# Substitutions in a nanobody against a clostridial DUF3783 protein

The nanobody covered a mixed surface on a DUF3783 domain-containing protein from Clostridium. It comprised a largely hydrophobic patch of helix and strand, an adjoining loop, and a helix bearing glutamates and phenylalanines. Structures and binding effects alike came from a prediction model, and none was tested in a laboratory.

Target sequence: MNSSKNILVYGVEPSKILFLNSFFSKNRLPSCNCIDDSMENMIMSDILKDASKNTKCSSSKQSIIIFNNLSQVEMSTAIALIKKVLKPKPIFASITPNSITWTFAQLKEELINEKKFFEGK

Starting nanobody: QVQLQESGGGLVQAGGSLRLSCAASGSSISRYDMGWYRQAPGKQRELLASITRRGRTNYADSVKDRFTISRDNAKNTVYLQINSLKPEDTAVYYCNSDPRGGDPFAPTYWGQGTQVTVSS

In silico complex, binder last:
């Protein structure tokens, strides 16, 4: 049904978004869609459908990038470009059959906990 | 690289119960979110229940009080207990394993399904 390609961005300051969008445009990637804590109770499928939901990106202690419907080549290109702009590197993830049904708060919690688990080996 | 095989389906009378199993091989499920879905003929596949690697469960409203998902990481198996079965529950039941949240390149893996048929 929804075949839109999305790059959802959390916790990245607006000046960095401008750089990312310029790089993405040159590489035929979609522009960033910002999400923030005001969207915590929204289900991810609704976030992806609601193109009228404009929110300003703002910096956060932990940035998160969530891909929707990008190919492996597209994701690899996007990740390389993002790593040039964002320090420290953000958490990267893709929407999955299970996580599309979660709220943003639930997805964010799982991604942060997974990062802690792998980094704490 | 995980391979999933569902079992435990069959023919059951309305009001009955079944316990479905999803046995994994090739990789440990301890690092995957797992889900159960079903698909009736002519319908889209629908999510029934999911369980995160940390054990948090989520259920579709239509089955919330009748179905229970659980995982046994030591046996590399996920279960779906399905109670108070109705003819409307007739479908092929599938499990899946979702990629780690921090690895966008890992694919979702699906089992081949097990048939559940609920009769009068």
């Amino acid at each position: 049904m929804n075949s839109s390609k999305n790059i959802l961005v959390y916790g990245v300051e607006p000046s960095k978004i401008l750089f990312l969008n310029s790089f993405f445009s040159k590489n035929r990637l979609p522009s960033c869609n910002c999400i923030d804590d005001s969207m915590e109770n929204m289900i991810m499928s609704d976030i992806l459908k609601d193109a009228s939901k404009n929110t300003k990106c703002s910096s956060s202690k932990q940035s998160i990038i969530i891909f929707n419907n990008l190919s492996q080549v597209e994701m690899s290109t996007a990740i390389a470009l993002i790593k040039k702009v964002l320090k420290p590197k953000p958490i990267f993830a893709s929407i999955t059959p299970n996580s599309i049904t979660w709220t943003f708060a639930q997805l964010k919690e799982e991604l942060i906990n997974e990062k802690k688990f792998f980094e704490g080996k | 690289q995980v391979q999933l095989q569902e079992s435990g389906g069959g023919l059951v009378q309305a009001g009955g119960s079944l316990r479905l199993s999803c046995a994994a091989s090739g990789s440990s499920i301890s690092r995957y979110d797992m889900g159960w879905y079903r698909q009736a003929p002519g319908k889209q596949r629908e999510l029934l229940a999911s369980i995160t690697r940390r054990g948090r469960t989520n259920y579709a409203d239509s089955v919330k009080d009748r179905f229970t998902i659980s995982r046994d990481n030591a046996k590399n198996t996920v279960y779906l207990q399905i109670n108070s079965l109705k003819p409307e529950d007739t479908a092929v039941y599938y499990c899946n394993s979702d990629p780690r949240g921090g690895d966008p390149f890992a694919p979702t893996y699906w089992g081949q399904g097990t048939q559940v048929t609920v009769s009068s």

Residues are numbered sequentially along each chain, without an antibody numbering scheme. In the starting complex, the binder's CDR3 residues P104 and F105 lay on the hydrophobic patch, which included target F67, M75, I79 and F92. Binder Y37, N96 and D98 hydrogen-bonded to the target's T96–N98 stretch, and the CDR2 arginines formed salt bridges with target E109 and E114.

A script chose the substitutions, all in the binder. Each variant was compared with the parent sequence, the best design up to that point.

## N96R

N96R in CDR3 was predicted to diminish binding sharply. The asparagine had hydrogen-bonded to target N98, whereas the variant could not be placed reliably on the target. A long, charged arginine probably did not fit a site suited to a short amide, and the parent sequence was kept.

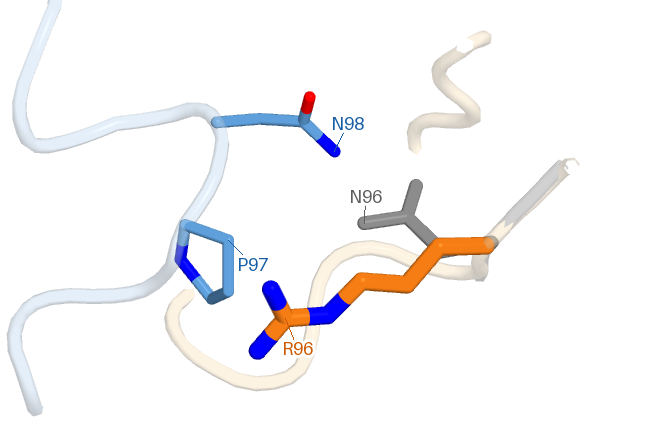
N96R overlaid on the earlier pose near target P97 and N98, with the old side chain gray, the new one orange and target residues blue. Only one of the repeated predictions is pictured each time, with dashes for its possible hydrogen bonds; the discussion ignores those that don't recur across predictions.

## T108Q

With T108Q in CDR3, predicted affinity fell steeply. Threonine had rested against target P97, and glutamine left the binding mode uncertain. The longer side chain may have been hard to accommodate beside the proline ring. It was discarded.

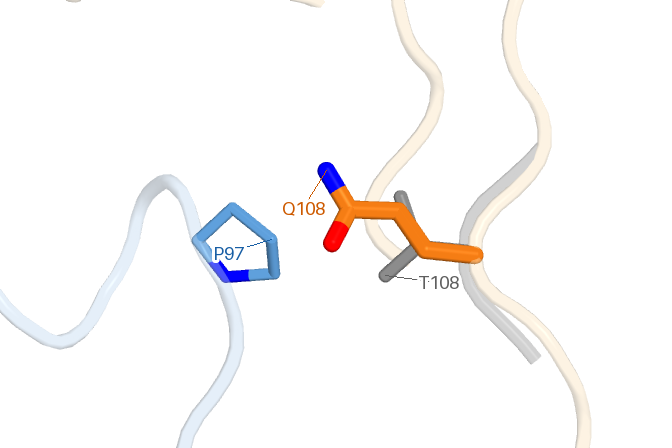
T108Q overlaid on the earlier pose beside target P97.

## R53T

The CDR2 substitution R53T came out behind in the prediction and was dropped. Arginine had formed a salt bridge with target E114, but the variant had no dependable pose. Threonine lacks both the charge and the reach of arginine, and either loss could have mattered.

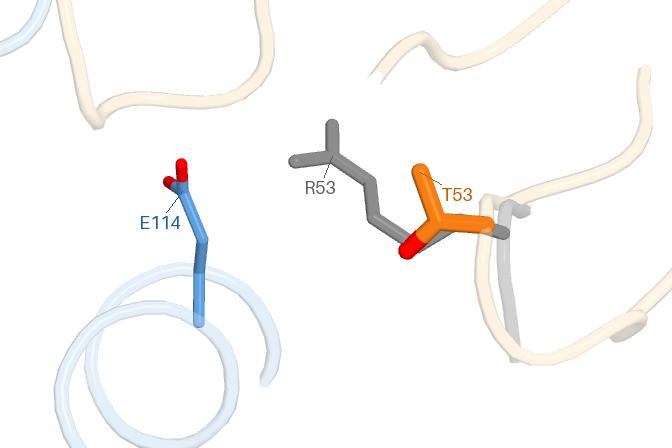
R53T with target E114.

## R31I

R31I in CDR1 outperformed the parent sequence in silico and replaced it. Arginine had packed against target F118, while isoleucine made no consistent contact. The salt bridge between binder R53 and target E114 also disappeared, so that bridge was apparently dispensable. The contacts did not explain the gain.

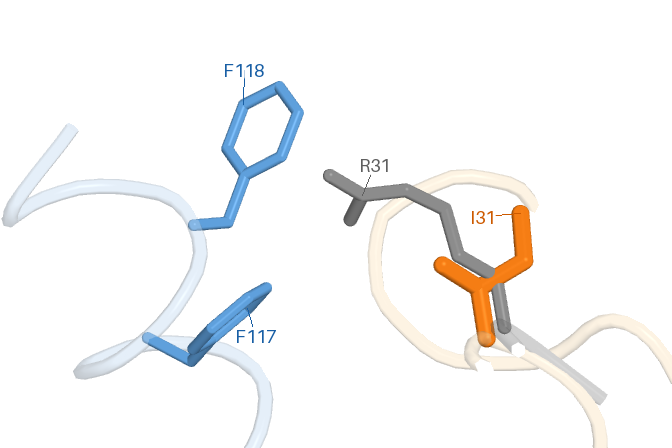
R31I near target F117 and F118.

## T108V

T108V was predicted to be very harmful and was not retained. Valine packed against target P97 just as threonine had, leaving the loss unexplained by contacts. The two side chains have nearly the same shape, which suggested a role for the hydroxyl group that valine lacks.

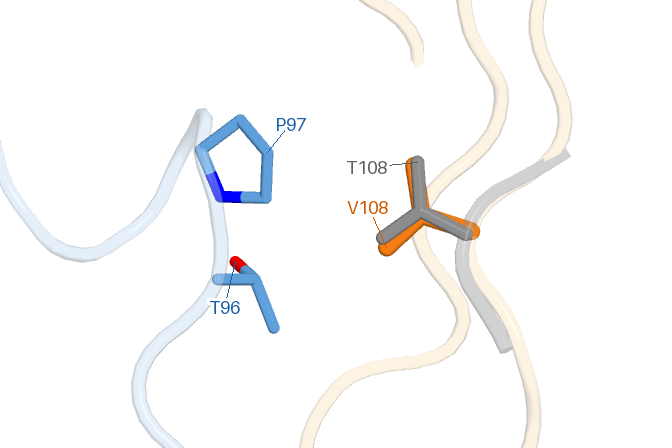
T108V beside target T96 and P97.

## G102T and P104I

Together, G102T and P104I in CDR3 were predicted to boost binding. Binder G102 had no persistent contact in the parent sequence, whereas threonine packed against target E114 and hydrogen-bonded to it through both backbone and side chain. Binder P104 had packed against target F92 and A93, with a backbone hydrogen bond to S94. Isoleucine gave up that bond and the F92 contact but lay against target F67, M75, I79, A93 and S94, a largely nonpolar surface suited to a branched aliphatic group.

Elsewhere, binder G101 gained a backbone-to-backbone hydrogen bond with target S94, and binder R53 came to rest on target F118. This variant could not apportion credit between the substitutions, and both entered the parent sequence.

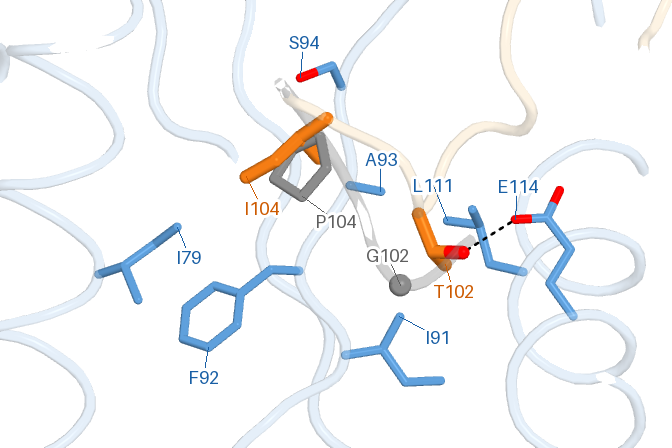
G102T and P104I among target I79, I91, F92, A93, S94, L111 and E114.

## S50D

Predicted affinity dropped markedly with S50D in CDR2. Serine had packed against target N98, whereas aspartate packed against and hydrogen-bonded to target W102. Binder R53 and R56 gained salt bridges, but binder D33 lost target W102, I31 lost a contact it had acquired with target F118, and R53 lost a hydrogen bond to target N113. The cost of enclosing a carboxylate near binder D33 may have outweighed the new bonds. Serine was kept.

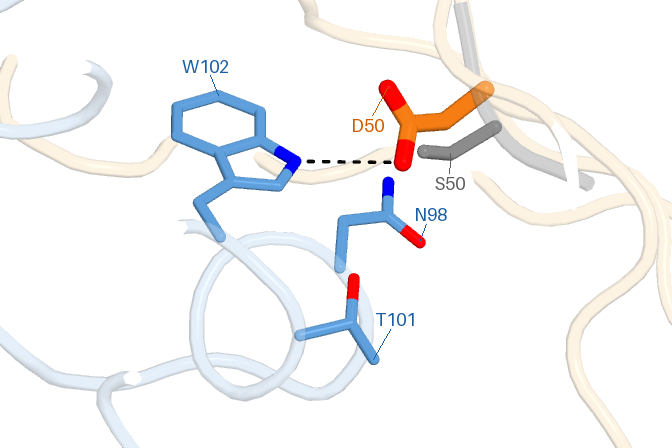
S50D near target N98, T101 and W102.

## T108S

T108S came out ahead in the prediction and was carried forward. Threonine now only grazed target P97, whereas serine packed against it, and binder D98 gained contact with the same proline. Removing a methyl group while keeping the hydroxyl plausibly let CDR3 settle closer. A preference for a small hydroxyl side chain would also account for the glutamine and valine results.

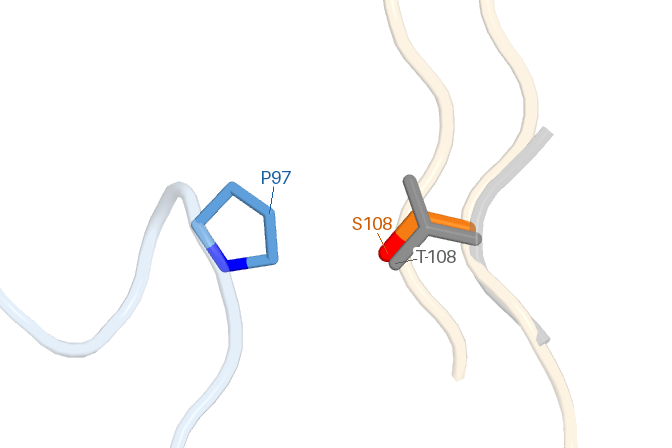
T108S beside target P97.

## D98Y

D98Y in CDR3 underperformed badly in silico and was rejected. Aspartate had packed along target T96–N98, hydrogen-bonding to T96 and to both the side chain and backbone of N98. Tyrosine still packed against target T96 and P97, but of those bonds it kept only that to the N98 side chain. Binder Y37 lost its hold on target P97, and binder D33 lost target W102. The ring probably disrupted a close polar network, and new contacts from CDR2 did not compensate.

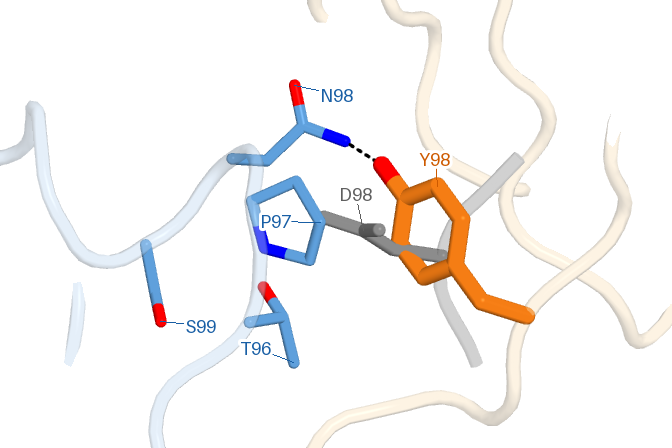
D98Y against target T96, P97, N98 and S99.

## M34T and N96S

Combining M34T in CDR1 with N96S in CDR3 was predicted to be strongly harmful. Binder M34 had been in marginal contact with target N98, and binder N96 had hydrogen-bonded to it. No reliable pose emerged for the variant. Serine may have been too short for the bond, or replacing methionine may have disturbed the nanobody core, into which this position usually points. The effects could not be separated, and neither substitution was kept.

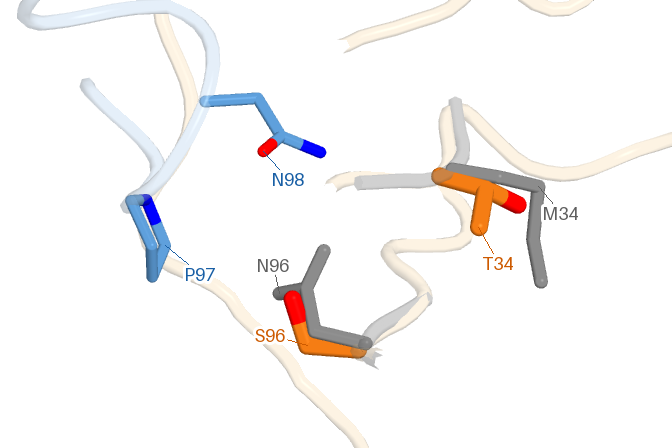
M34T and N96S overlaid on the earlier pose near target P97 and N98.

## D98W and S108I

The CDR3 pair D98W and S108I fell far behind in the prediction. Tryptophan retained packing against target P97 but none of the aspartate's hydrogen bonds, and isoleucine lost the serine's contact with that proline. As with D98Y, binder Y37 parted from target P97 and binder D33 from target W102. The pattern was consistent with an aromatic ring being unsuitable at binder position 98, although isoleucine may also have contributed. Both were discarded.

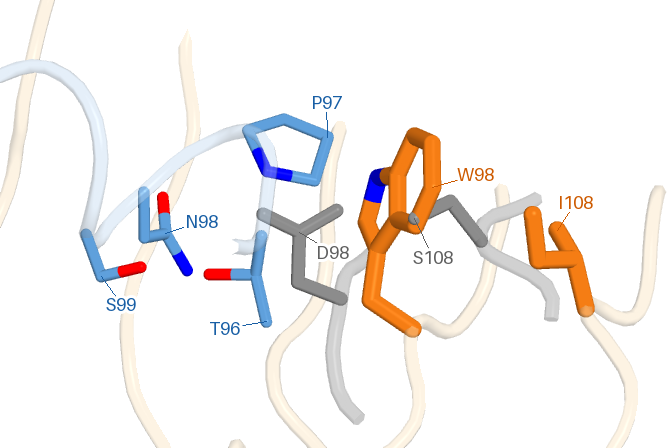
D98W and S108I near target T96, P97, N98 and S99.

## R53N

R53N lowered predicted affinity substantially and was not adopted. In this parent sequence, arginine hydrogen-bonded to target N113 and packed against F118, while asparagine merely brushed target E110 and E114. Binder I104 also lost contact with target I79. Taken with R53T, this suggested that short polar side chains could not span the gap to the target helix.

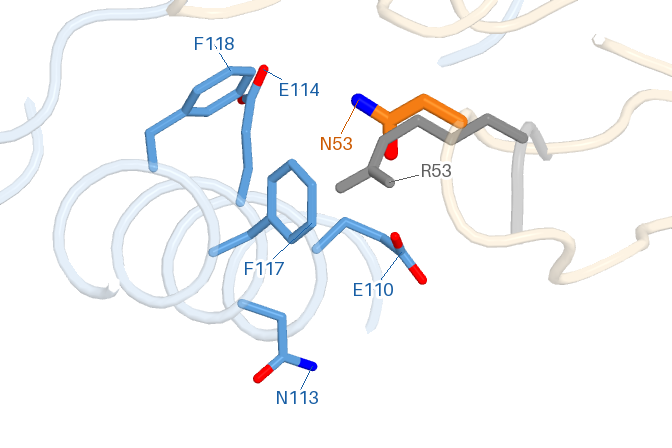
R53N near target E110, N113, E114, F117 and F118.

## G35I and R100N

G35I, at the end of CDR1, and R100N in CDR3 were together predicted to diminish binding greatly. Binder G35 had lightly touched target N98, and binder R100 had packed against target E114 and F118. The variant's placement was uncertain. Crowding by isoleucine or loss of the arginine's long side chain could each have been responsible, and the parent sequence stood.

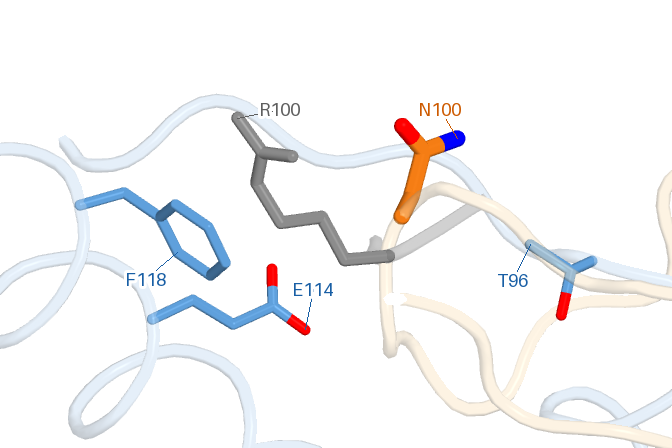
R100N overlaid on the earlier pose near target T96, E114 and F118.

## G35D

G35D alone also produced a large fall in predicted affinity. The glycine's slight contact with target N98 gave way to an unresolved binding mode. There may have been little room for a side chain here, especially a charged one, so glycine remained.

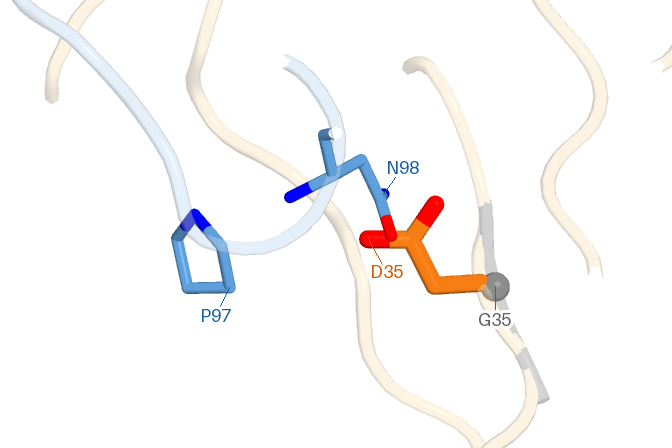
G35D overlaid on the earlier pose near target P97 and N98.

## T102G

The reversion T102G strongly underperformed in silico. Threonine's packing and hydrogen bonds with target E114 vanished, and glycine made no lasting contact. Neighboring contacts shifted too: binder R53 lost its bond to target N113, and binder D33 left target W102 and sat near the like-charged E114. Because binder I104 was unchanged, this variant isolated a contribution from threonine, which probably anchored CDR3 to the helix. Threonine stayed.

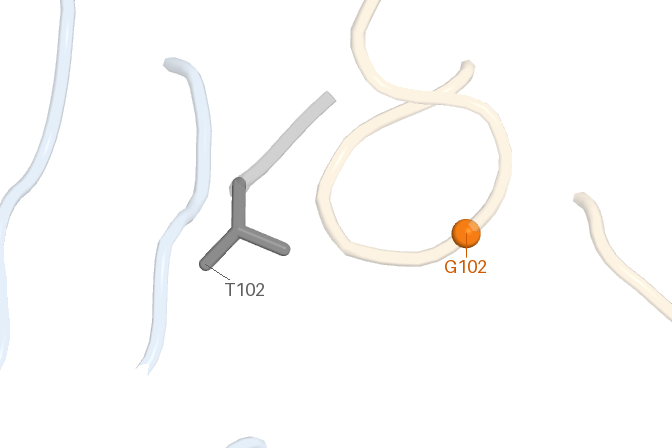
T102G with the old binder overlaid on the new pose, where no target residue was close enough to be drawn.

## R100D

R100D was predicted to be severely harmful and was rejected. Arginine had lain against target E114 and F118, and the aspartate variant yielded no trustworthy pose. Like the asparagine tried earlier, aspartate is much shorter than arginine, and its negative charge may also have been repelled by the glutamate.

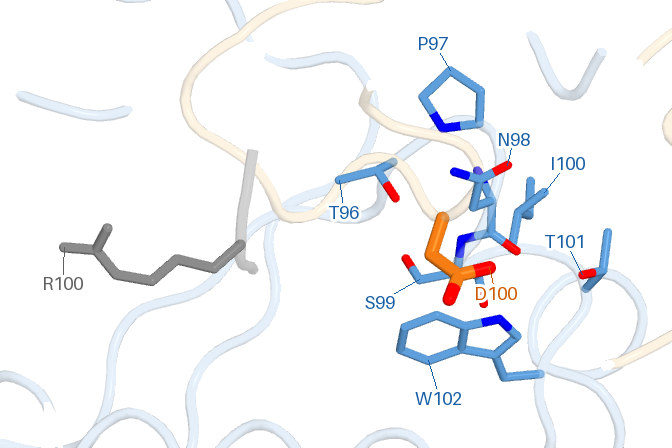
R100D overlaid on the earlier pose near the target stretch from T96 to W102.

## Final design and target preferences

The best design carried R31I, G102T, P104I and T108S. It came out far ahead of the starting nanobody in the prediction, with a confidently modelled interface.

Final sequence: QVQLQESGGGLVQAGGSLRLSCAASGSSISIYDMGWYRQAPGKQRELLASITRRGRTNYADSVKDRFTISRDNAKNTVYLQINSLKPEDTAVYYCNSDPRGTDIFAPSYWGQGTQVTVSS

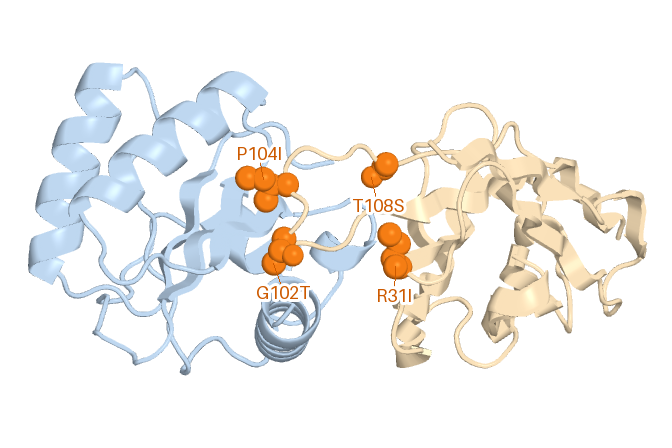
The final complex, with the target pale blue, the binder pale orange and side chains that differ from the start as orange spheres.

At the target's T96–N98 stretch, the predictions favored compact polar groups: binder N96 and D98 for hydrogen bonding, a small serine at 108 against the proline, and glycine and serine at 35 and 50. Framework residues Y37 and W110 also contacted this stretch, although they were never varied.

Along the target's E109–F118 helical face, the predictions favored long arginines at binder positions 53 and 100 and a threonine at 102 to hydrogen-bond with target E114. The hydrophobic patch accepted binder I104 and F105, although the benefit of I104 was never isolated. Isoleucine was preferred to arginine at binder position 31 for reasons the contacts did not reveal.

The predictions argued against arginine at binder position 96, aromatic rings at 98, glutamine or valine at 108, aspartate at 35, 50 or 100, short side chains at 53, and glycine at 102. Close fit appeared to matter more on this surface than additional salt bridges.